# Reading a nanobody interface with a PqqD family protein

The nanobody covers a largely hydrophobic surface of strands, with neighboring loops and helices, on its target, a PqqD family protein from Nocardiopsaceae.

Target sequence: MRTGTPAADTHFVVTDEGAMLLNLATGKFFGLNPTAAAIWTGLAEGTEPAAIAAGLAPSFNVSEERLFADVRRLVETLRGHGLLTDAGDRT

Starting nanobody: QVQLVESGGGLVQAGGSLRLSCAASGRSISNYPVGWFRQAPGKERDIVAAISKNGEVLYYADSVKGRFTISRDNAKNTVYLQMNSLKPEDTAVYYCNAQVIDINTGSEFDSWGQGTQVTVSS

Computed backbone of the complex, before any changes:
């Protein structure tokens, strides 16, 4: 299952409270908490949501099922903000 | 609600320095990241630098690394861009920006400055 890739002109930087995504073309900043930052990193590497959940669940002391739901929800949110390409979009 | 005002621009000879200020009024920007952008006539707006709420540098454009320094003074509700070794290519209108969206909660702070002209002559 593929969720798309980071949109063009996106800059990611880790911060003390998680991470920041910068859209270099629009100047908008998007704040991510630590869980969202870790999920984003997996998505940017092309990791499938189930594998992201499995790999991160021990780190956040939550079930894989719960984290998988978080991954799916975040993917939809990121698409809504134009930060991920569509799953059917090969660009 | 919040007003961003850029200042410090002007005409300067190549090799010179300027310090731009981005002052906020209406409410504090101390809890938000701030970026500097520039736009030359007929060109698209480019991000120049960005700084976190805690004063950590988030970004410098390659064209300005080593010459420009972004900083902030939260007590003065102000963000600065120190521009050294200026080149004619740095000529542009410079804007500050505090647009941020918290992706997890949907909360956002969205504010733009009006711009200040920087002209670097050879």
């Amino acid at each position: 299952m593929r969720t798309g890739t980071p949109a063009a002109d996106t800059h990611f930087v880790v911060t003390d409270e998680g991470a920041m995504l910068l859209n270099l073309a629009t100047g908008k900043f998007f704040g991510l908490n630590p869980t969202a930052a870790a999920i984003w990193t997996g998505l940017a590497e092309g990791t499938e949501p189930a594998a992201i959940a499995a790999g991160l669940a021990p780190s956040f002391n939550v079930s894989e099922e719960r984290l998988f739901a978080d991954v799916r929800r975040l993917v939809e949110t990121l698409r809504g903000h134009g930060l991920l390409t569509d799953a059917g979009d090969r660009t | 609600q919040v007003q961003l005002v850029e200042s410090g621009g002007g005409l300067v000879q190549a090799g010179g320095s300027l310090r731009l200020s981005c002052a906020a009024s209406g409410r504090s920007i101390s809890n938000y990241p701030v970026g500097w952008f520039r736009q030359a006539p007929g060109k698209e707006r480019d991000i120049v630098a960005a700084i976190s709420k805690n004063g950590e540098v988030l970004y410098y454009a390659d064209s300005v690394k080593g010459r420009f320094t972004i900083s902030r003074d939260n007590a003065k509700n102000t963000v600065y861009l120190q521009m050294n070794s200026l080149k004619p290519e740095d000529t542009a209108v410079y804007y500050c920006n505090a647009q941020v969206i918290d992706i997890n909660t949907g909360s956002e702070f969205d504010s733009w400055g009006q711009g200040t002209q920087v002209t670097v002559s050879s």

All structures and binding effects here come from computation, not laboratory measurement. Numbering is sequential along each chain rather than by an antibody scheme. Substituted residues belong to the nanobody, and their contact partners to the target. Each design is built from and compared with the reference, the best design so far.

## L58→Q, D102→E, N104→K

In CDR2, L58 touches target V13 and makes a backbone hydrogen bond to H11. In CDR3, D102 and N104 graze target G31 and N33. How do these more polar or longer side chains fare?

Result: This is a far poorer predicted binder, with no reliable pose. Losing the hydrophobic leucine may matter, but no substitution is isolated.

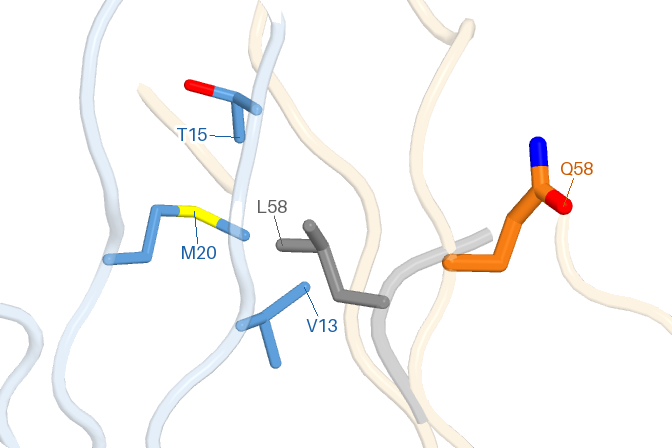
L58→Q near target V13, T15 and M20, with the old side chain gray, the new orange and target residues blue. These views use one predicted model apiece and draw its polar contacts as dashes; the text goes by what most predictions agree on, which may be fewer bonds.

## S52→W, I103→M

S52 in CDR2 has no steady partner, while I103 in CDR3 lies against target F30, L32, T77 and L78. What do an indole and a flexible methionine bring?

Result: The design is a better predicted binder and becomes the reference. W52 meets target T15, E17 and M20 and hydrogen-bonds to D16, while M103 keeps isoleucine's packing partners. Added coverage may help, though either substitution could be responsible.

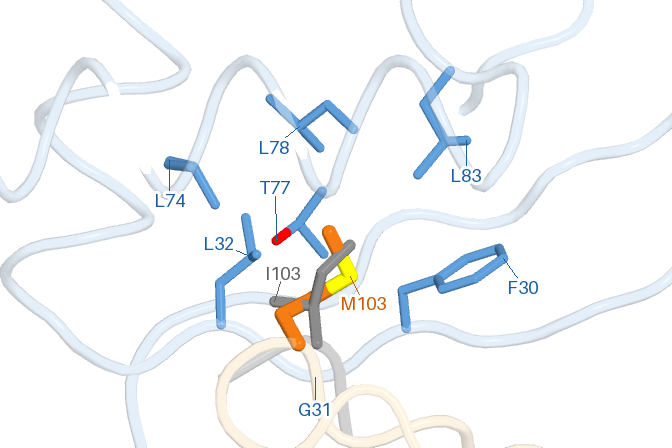
I103→M near target F30, L32, T77 and L78.

## P33→N, Y59→L

P33 in CDR1 rests on target F29, and Y59 in CDR2 covers H11, L22 and L24. Can both rings be replaced?

Result: A far poorer predicted binder emerges, without a dependable pose. Proline's rigidity or tyrosine's breadth may be missed.

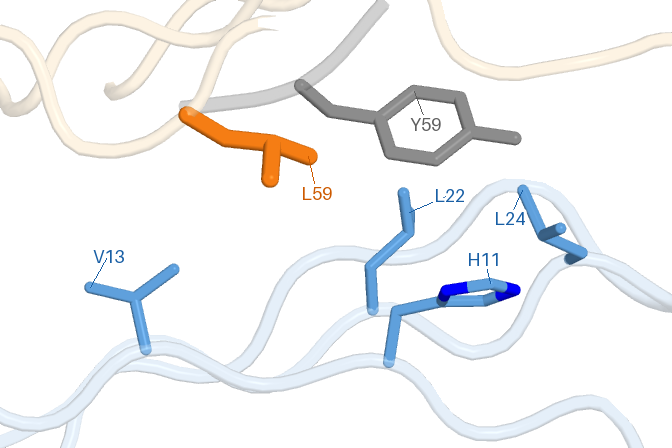
Y59→L near target H11, L22 and L24.

## M103→V

M103 contacts target F30, L32, T77 and L78. Does a shorter hydrophobic side chain suffice?

Result: Valine makes a poorer predicted binder. It bonds to target G31 through the backbone but loses L78, and probably fills this hydrophobic site less well.

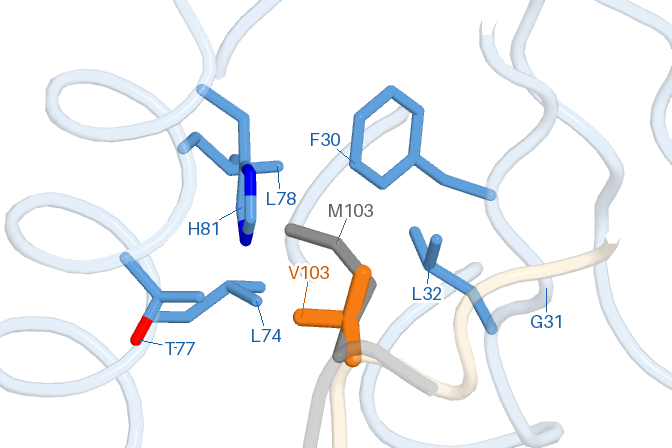
M103→V near target F30, L32 and L78.

## K53→L

K53 in CDR2 forms a salt bridge with target E17. What happens without its charge?

Result: The design is a poorer predicted binder. L53 finds no stable partner, and W52 loses target D16 and E17, suggesting that lysine secures this acidic loop.

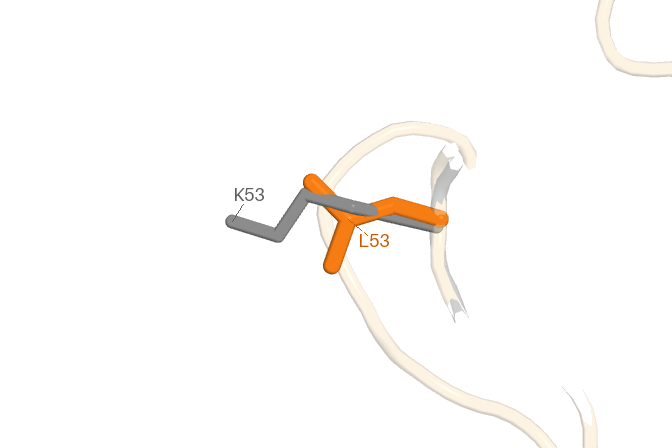
K53→L, with the old binder laid onto the new pose and no target residue close enough to draw.

## W52→Y, L58→V, Y59→L

W52 spans target T15, D16, E17 and M20; L58 touches H11, V13 and M20; Y59 covers H11, L22 and L24. Can CDR2 use smaller residues?

Result: Together they give a poorer predicted binder. Y52 retains only target M20 and V58 only V13, so thinner packing is a plausible cause. L59 keeps tyrosine's partners, which points suspicion toward P33→N in the earlier pair.

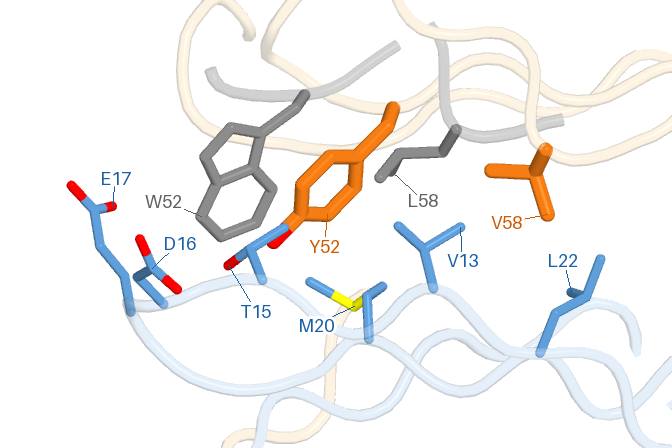
W52→Y and L58→V near target V13, T15 and M20.

## I101→T

I101 in CDR3 touches target K28, F30 and H81, and its backbone hydrogen-bonds with F29 and G31. How does a smaller side chain with a hydroxyl compare?

Result: Threonine yields a far better predicted binder, the new reference. It keeps the backbone bonds and target F30 but releases K28 and H81. The site may welcome some polarity, although the contacts do not explain so large a gain.

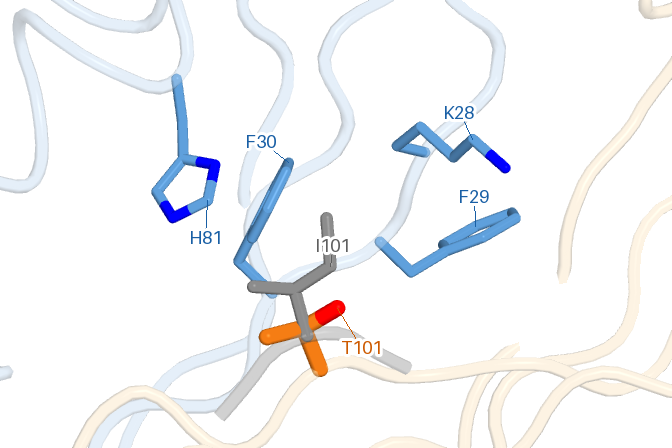
I101→T near target K28, F30 and H81.

## W52→I

W52 now lies against target V13, A19 and M20. Does the indole matter?

Result: This is an equally good predicted binder, or nearly so, and the reference stays. I52 still reaches target V13 and M20, so the large ring seems dispensable.

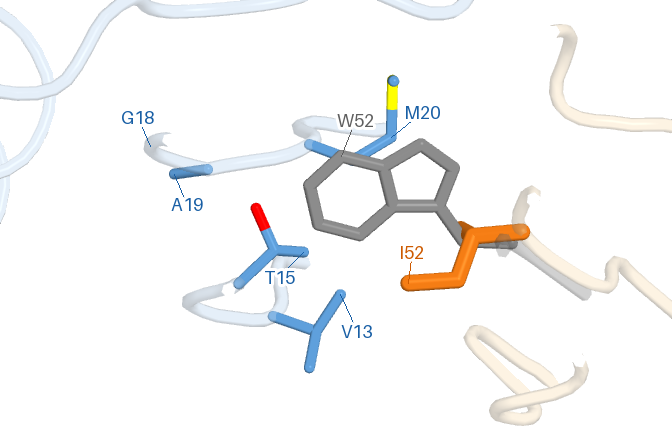
W52→I near target V13, A19 and M20.

## G35→V, W52→F, L58→Y

G35 in CDR1 skims target F29, W52 contacts V13, A19 and M20, and L58 touches F12, V13, M20 and F29. What does this redistribution of bulk do?

Result: It produces a far poorer predicted binder. All the new side chains press on target F29, and Y58 hydrogen-bonds to H11, while the binder's Y59 loses H11 and L22. Crowding may outweigh the added contacts.

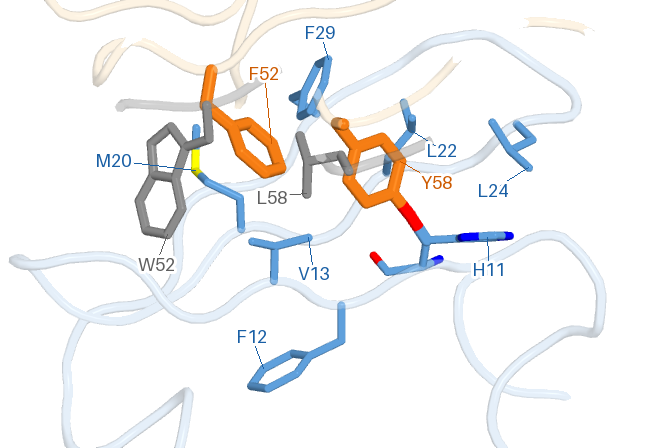
L58→Y and W52→F near target H11, V13, M20 and F29.

## V100→K

V100 in CDR3 sits against target M20 and F30. How does a charge fare here?

Result: The design is a comparable predicted binder and is not kept. K100 touches target M20 and G31, its hydrocarbon stem perhaps standing in for valine.

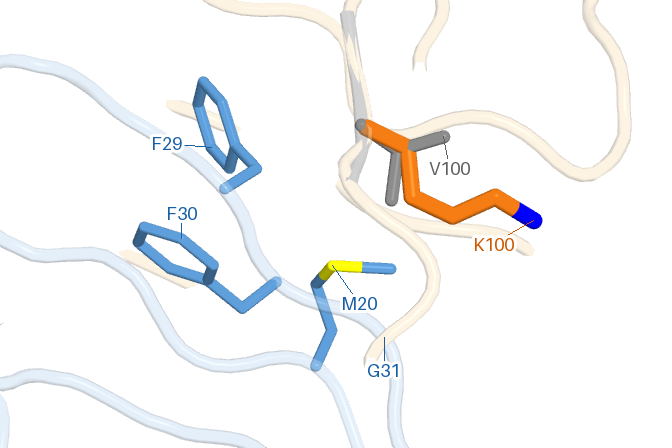
V100→K near target M20, F30 and G31.

## A50→D, T101→E, D110→G

A50 in CDR2 touches target F29, T101 pairs with the F29 and G31 backbone, and D110 in CDR3 forms a salt bridge with K28. Can the acidic groups be rearranged?

Result: The model finds a far poorer predicted binder and no trustworthy pose. Carboxylates beside aromatic rings and the lost salt bridge are all possible causes.

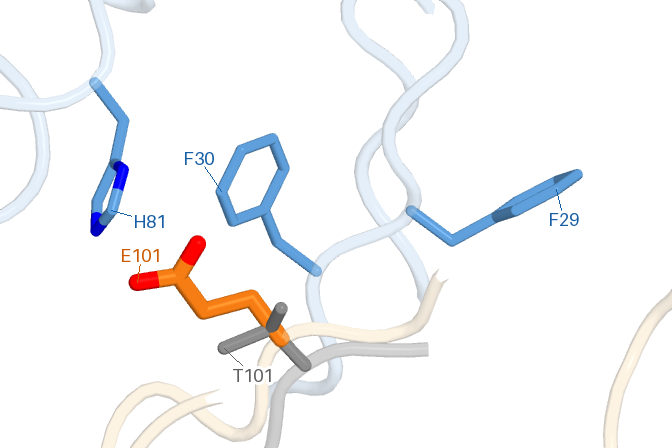
T101→E near target F29, F30 and H81.

## K53→N, T101→W, M103→A

K53 pairs with target E17, T101 follows the strand at F29 to G31, and M103 reaches from F30 to helix residues T77, L78 and H81. What if CDR3's bulk moves while that charge goes?

Result: This design is a far poorer predicted binder. The pose shifts: W101 meets target A36, R73, L74 and T77, A103 moves to T35 and A36, and N53 hardly reaches E17. Tryptophan apparently cannot make up for the lost anchors.

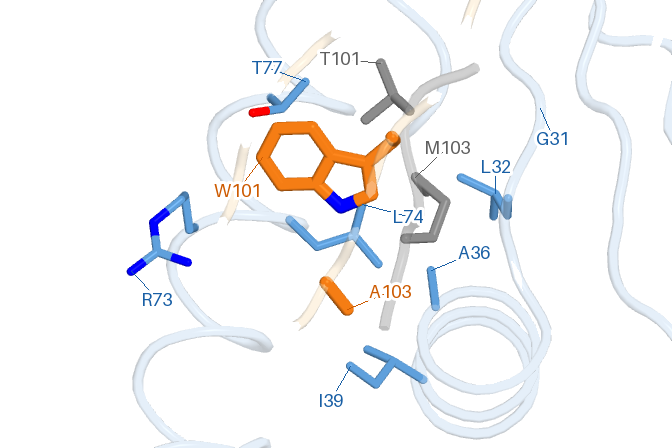
M103→A and T101→W near target L32, A36, L74 and T77, with the old binder laid onto the new pose.

## L58→I, T101→V

L58 touches target F12, V13, M20 and F29, while T101 rests on F30. How much do near-identical sizes conceal?

Result: The pair makes a far poorer predicted binder. I58 bonds to target H11 through its backbone but packs only against F29, and V101 keeps threonine's contacts. Altered branching at 58 or the missing hydroxyl at 101 could be responsible.

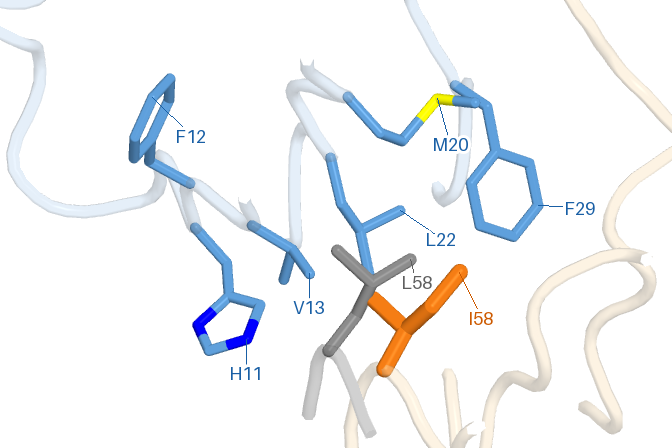
L58→I near target V13, M20 and F29.

## T101→Y

T101 touches target F30 and bonds with the F29 and G31 backbone. Is there room for a phenol?

Result: Tyrosine gives a similar predicted binder, leaving the reference unchanged. It keeps those contacts and adds target H81. Small size is evidently unnecessary, and the hydroxyl shared with threonine may be what counts.

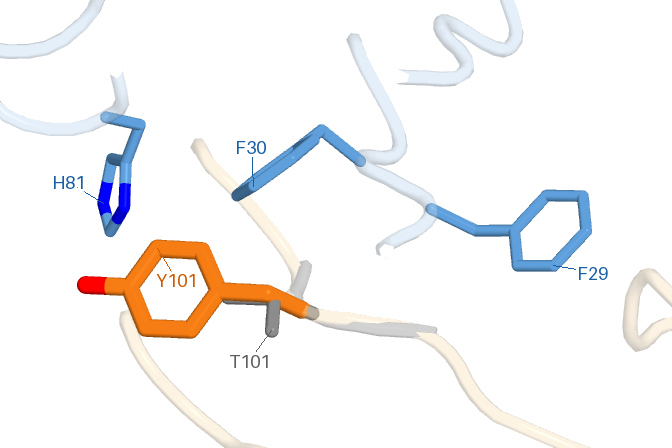
T101→Y near target F29, F30 and H81.

## K53→N, T101→N

K53 holds target E17, and T101 lies along F29 to G31. What do amides offer in their place?

Result: They make a far poorer predicted binder. N101 adds a hydrogen bond to the target's F29 backbone, but N53 has no lasting contact. The broken salt bridge probably contributes, as with K53→L, though N101 may share the blame.

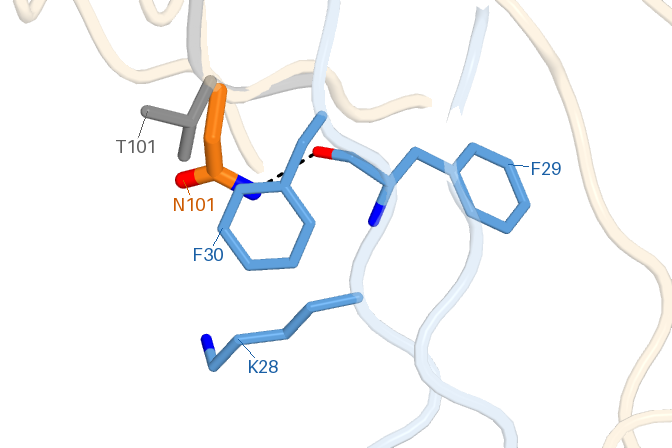
T101→N near target K28, F29 and F30.

## M103→L

M103 touches target F30, G31, L32, T77, L78 and H81. Can leucine take over?

Result: As a predicted binder it is about level, and methionine stays. L103 keeps target F30, L32, T77 and the G31 backbone bond. Like valine it loses L78, so overall hydrophobic volume may matter more than that contact.

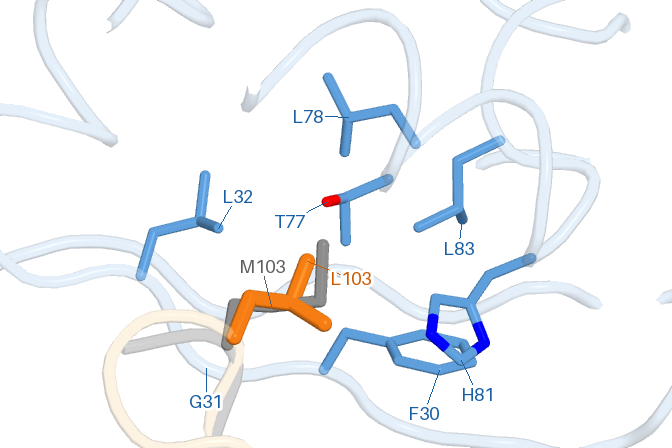
M103→L near target F30, L32, T77 and L78.

## P33→M

P33 nestles against target M20 and F29. What does a flexible hydrophobic chain change?

Result: Methionine gives a poorer predicted binder. It keeps the same partners, but the pose shifts and the binder's L58 loses target M20. Proline's compact rigidity may help position the nanobody.

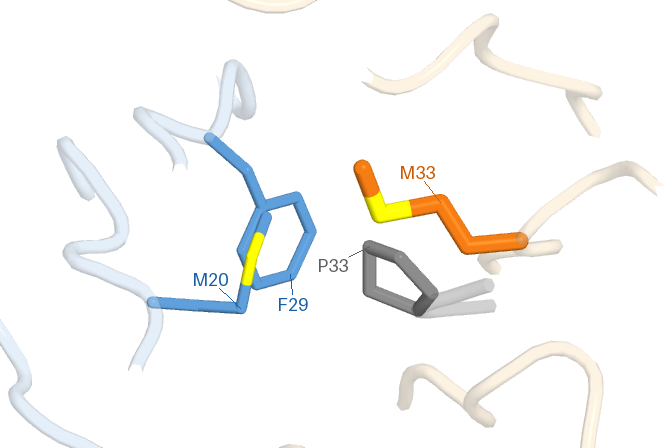
P33→M near target M20 and F29.

## E56→D, Y59→N

E56 in CDR2 touches target V13, and Y59 covers H11, L22 and L24. How do shorter polar residues compare?

Result: Neither a better nor a poorer predicted binder results, and the reference holds. D56 keeps target V13, while N59 touches L22 and L24 and hydrogen-bonds to H11, perhaps compensating for the ring.

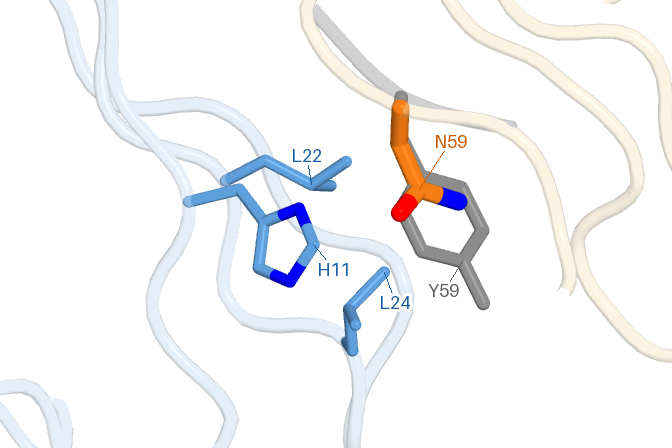
Y59→N near target H11, L22 and L24.

## W52→N, V100→I, M103→I

W52 contacts target V13, A19 and M20; V100 touches M20 and F30; M103 lies between the strand at F30 and the helix at T77. What follows from less bulk in CDR2 and isoleucines in CDR3?

Result: This is a better predicted binder and becomes the reference. N52 only brushes target T15, I100 adds F29, and I103 gains L74 while releasing H81. Closer CDR3 packing is a plausible reason, but no substitution earns the credit alone.

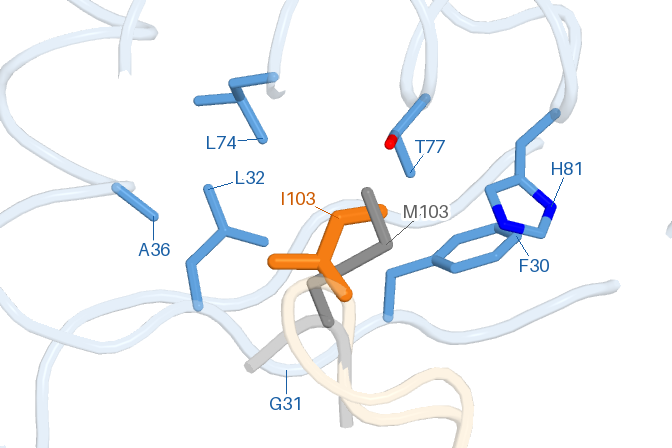
M103→I near target F30, L32, L74 and T77.

## What this target wants

That last design is the best overall, a far better predicted binder than the start, with a confidently modelled interface. It carries S52→N, V100→I and I101→T, with isoleucine restored at 103.

Final nanobody: QVQLVESGGGLVQAGGSLRLSCAASGRSISNYPVGWFRQAPGKERDIVAAINKNGEVLYYADSVKGRFTISRDNAKNTVYLQMNSLKPEDTAVYYCNAQITDINTGSEFDSWGQGTQVTVSS

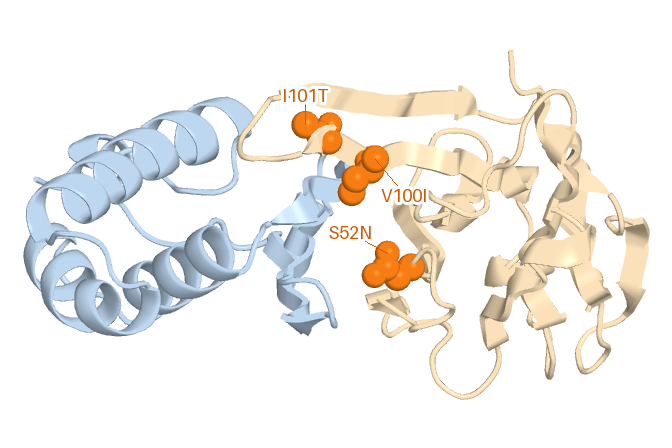
The final complex, target pale blue and nanobody pale orange, with side chains that differ from the start as orange spheres.

The predictions favor a CDR3 whose backbone pairs with target F29 and G31. They favor threonine or tyrosine at binder position 101, and isoleucine, methionine or leucine at 103, facing target F30, L32 and the helix around T77.

Around target V13, M20 and F29, they favor keeping the binder's compact P33 and A50 and its hydrophobic L58. Binder K53 supplies the positive charge for target E17, and D110 pairs with target K28, though its role is never isolated. Binder positions 52, 59 and 100 appear more tolerant.

The predictions argue against removing the charge at 53, shrinking 103, replacing proline at 33, and crowding target F29 with several bulky or acidic groups, although that last caution rests on combined substitutions.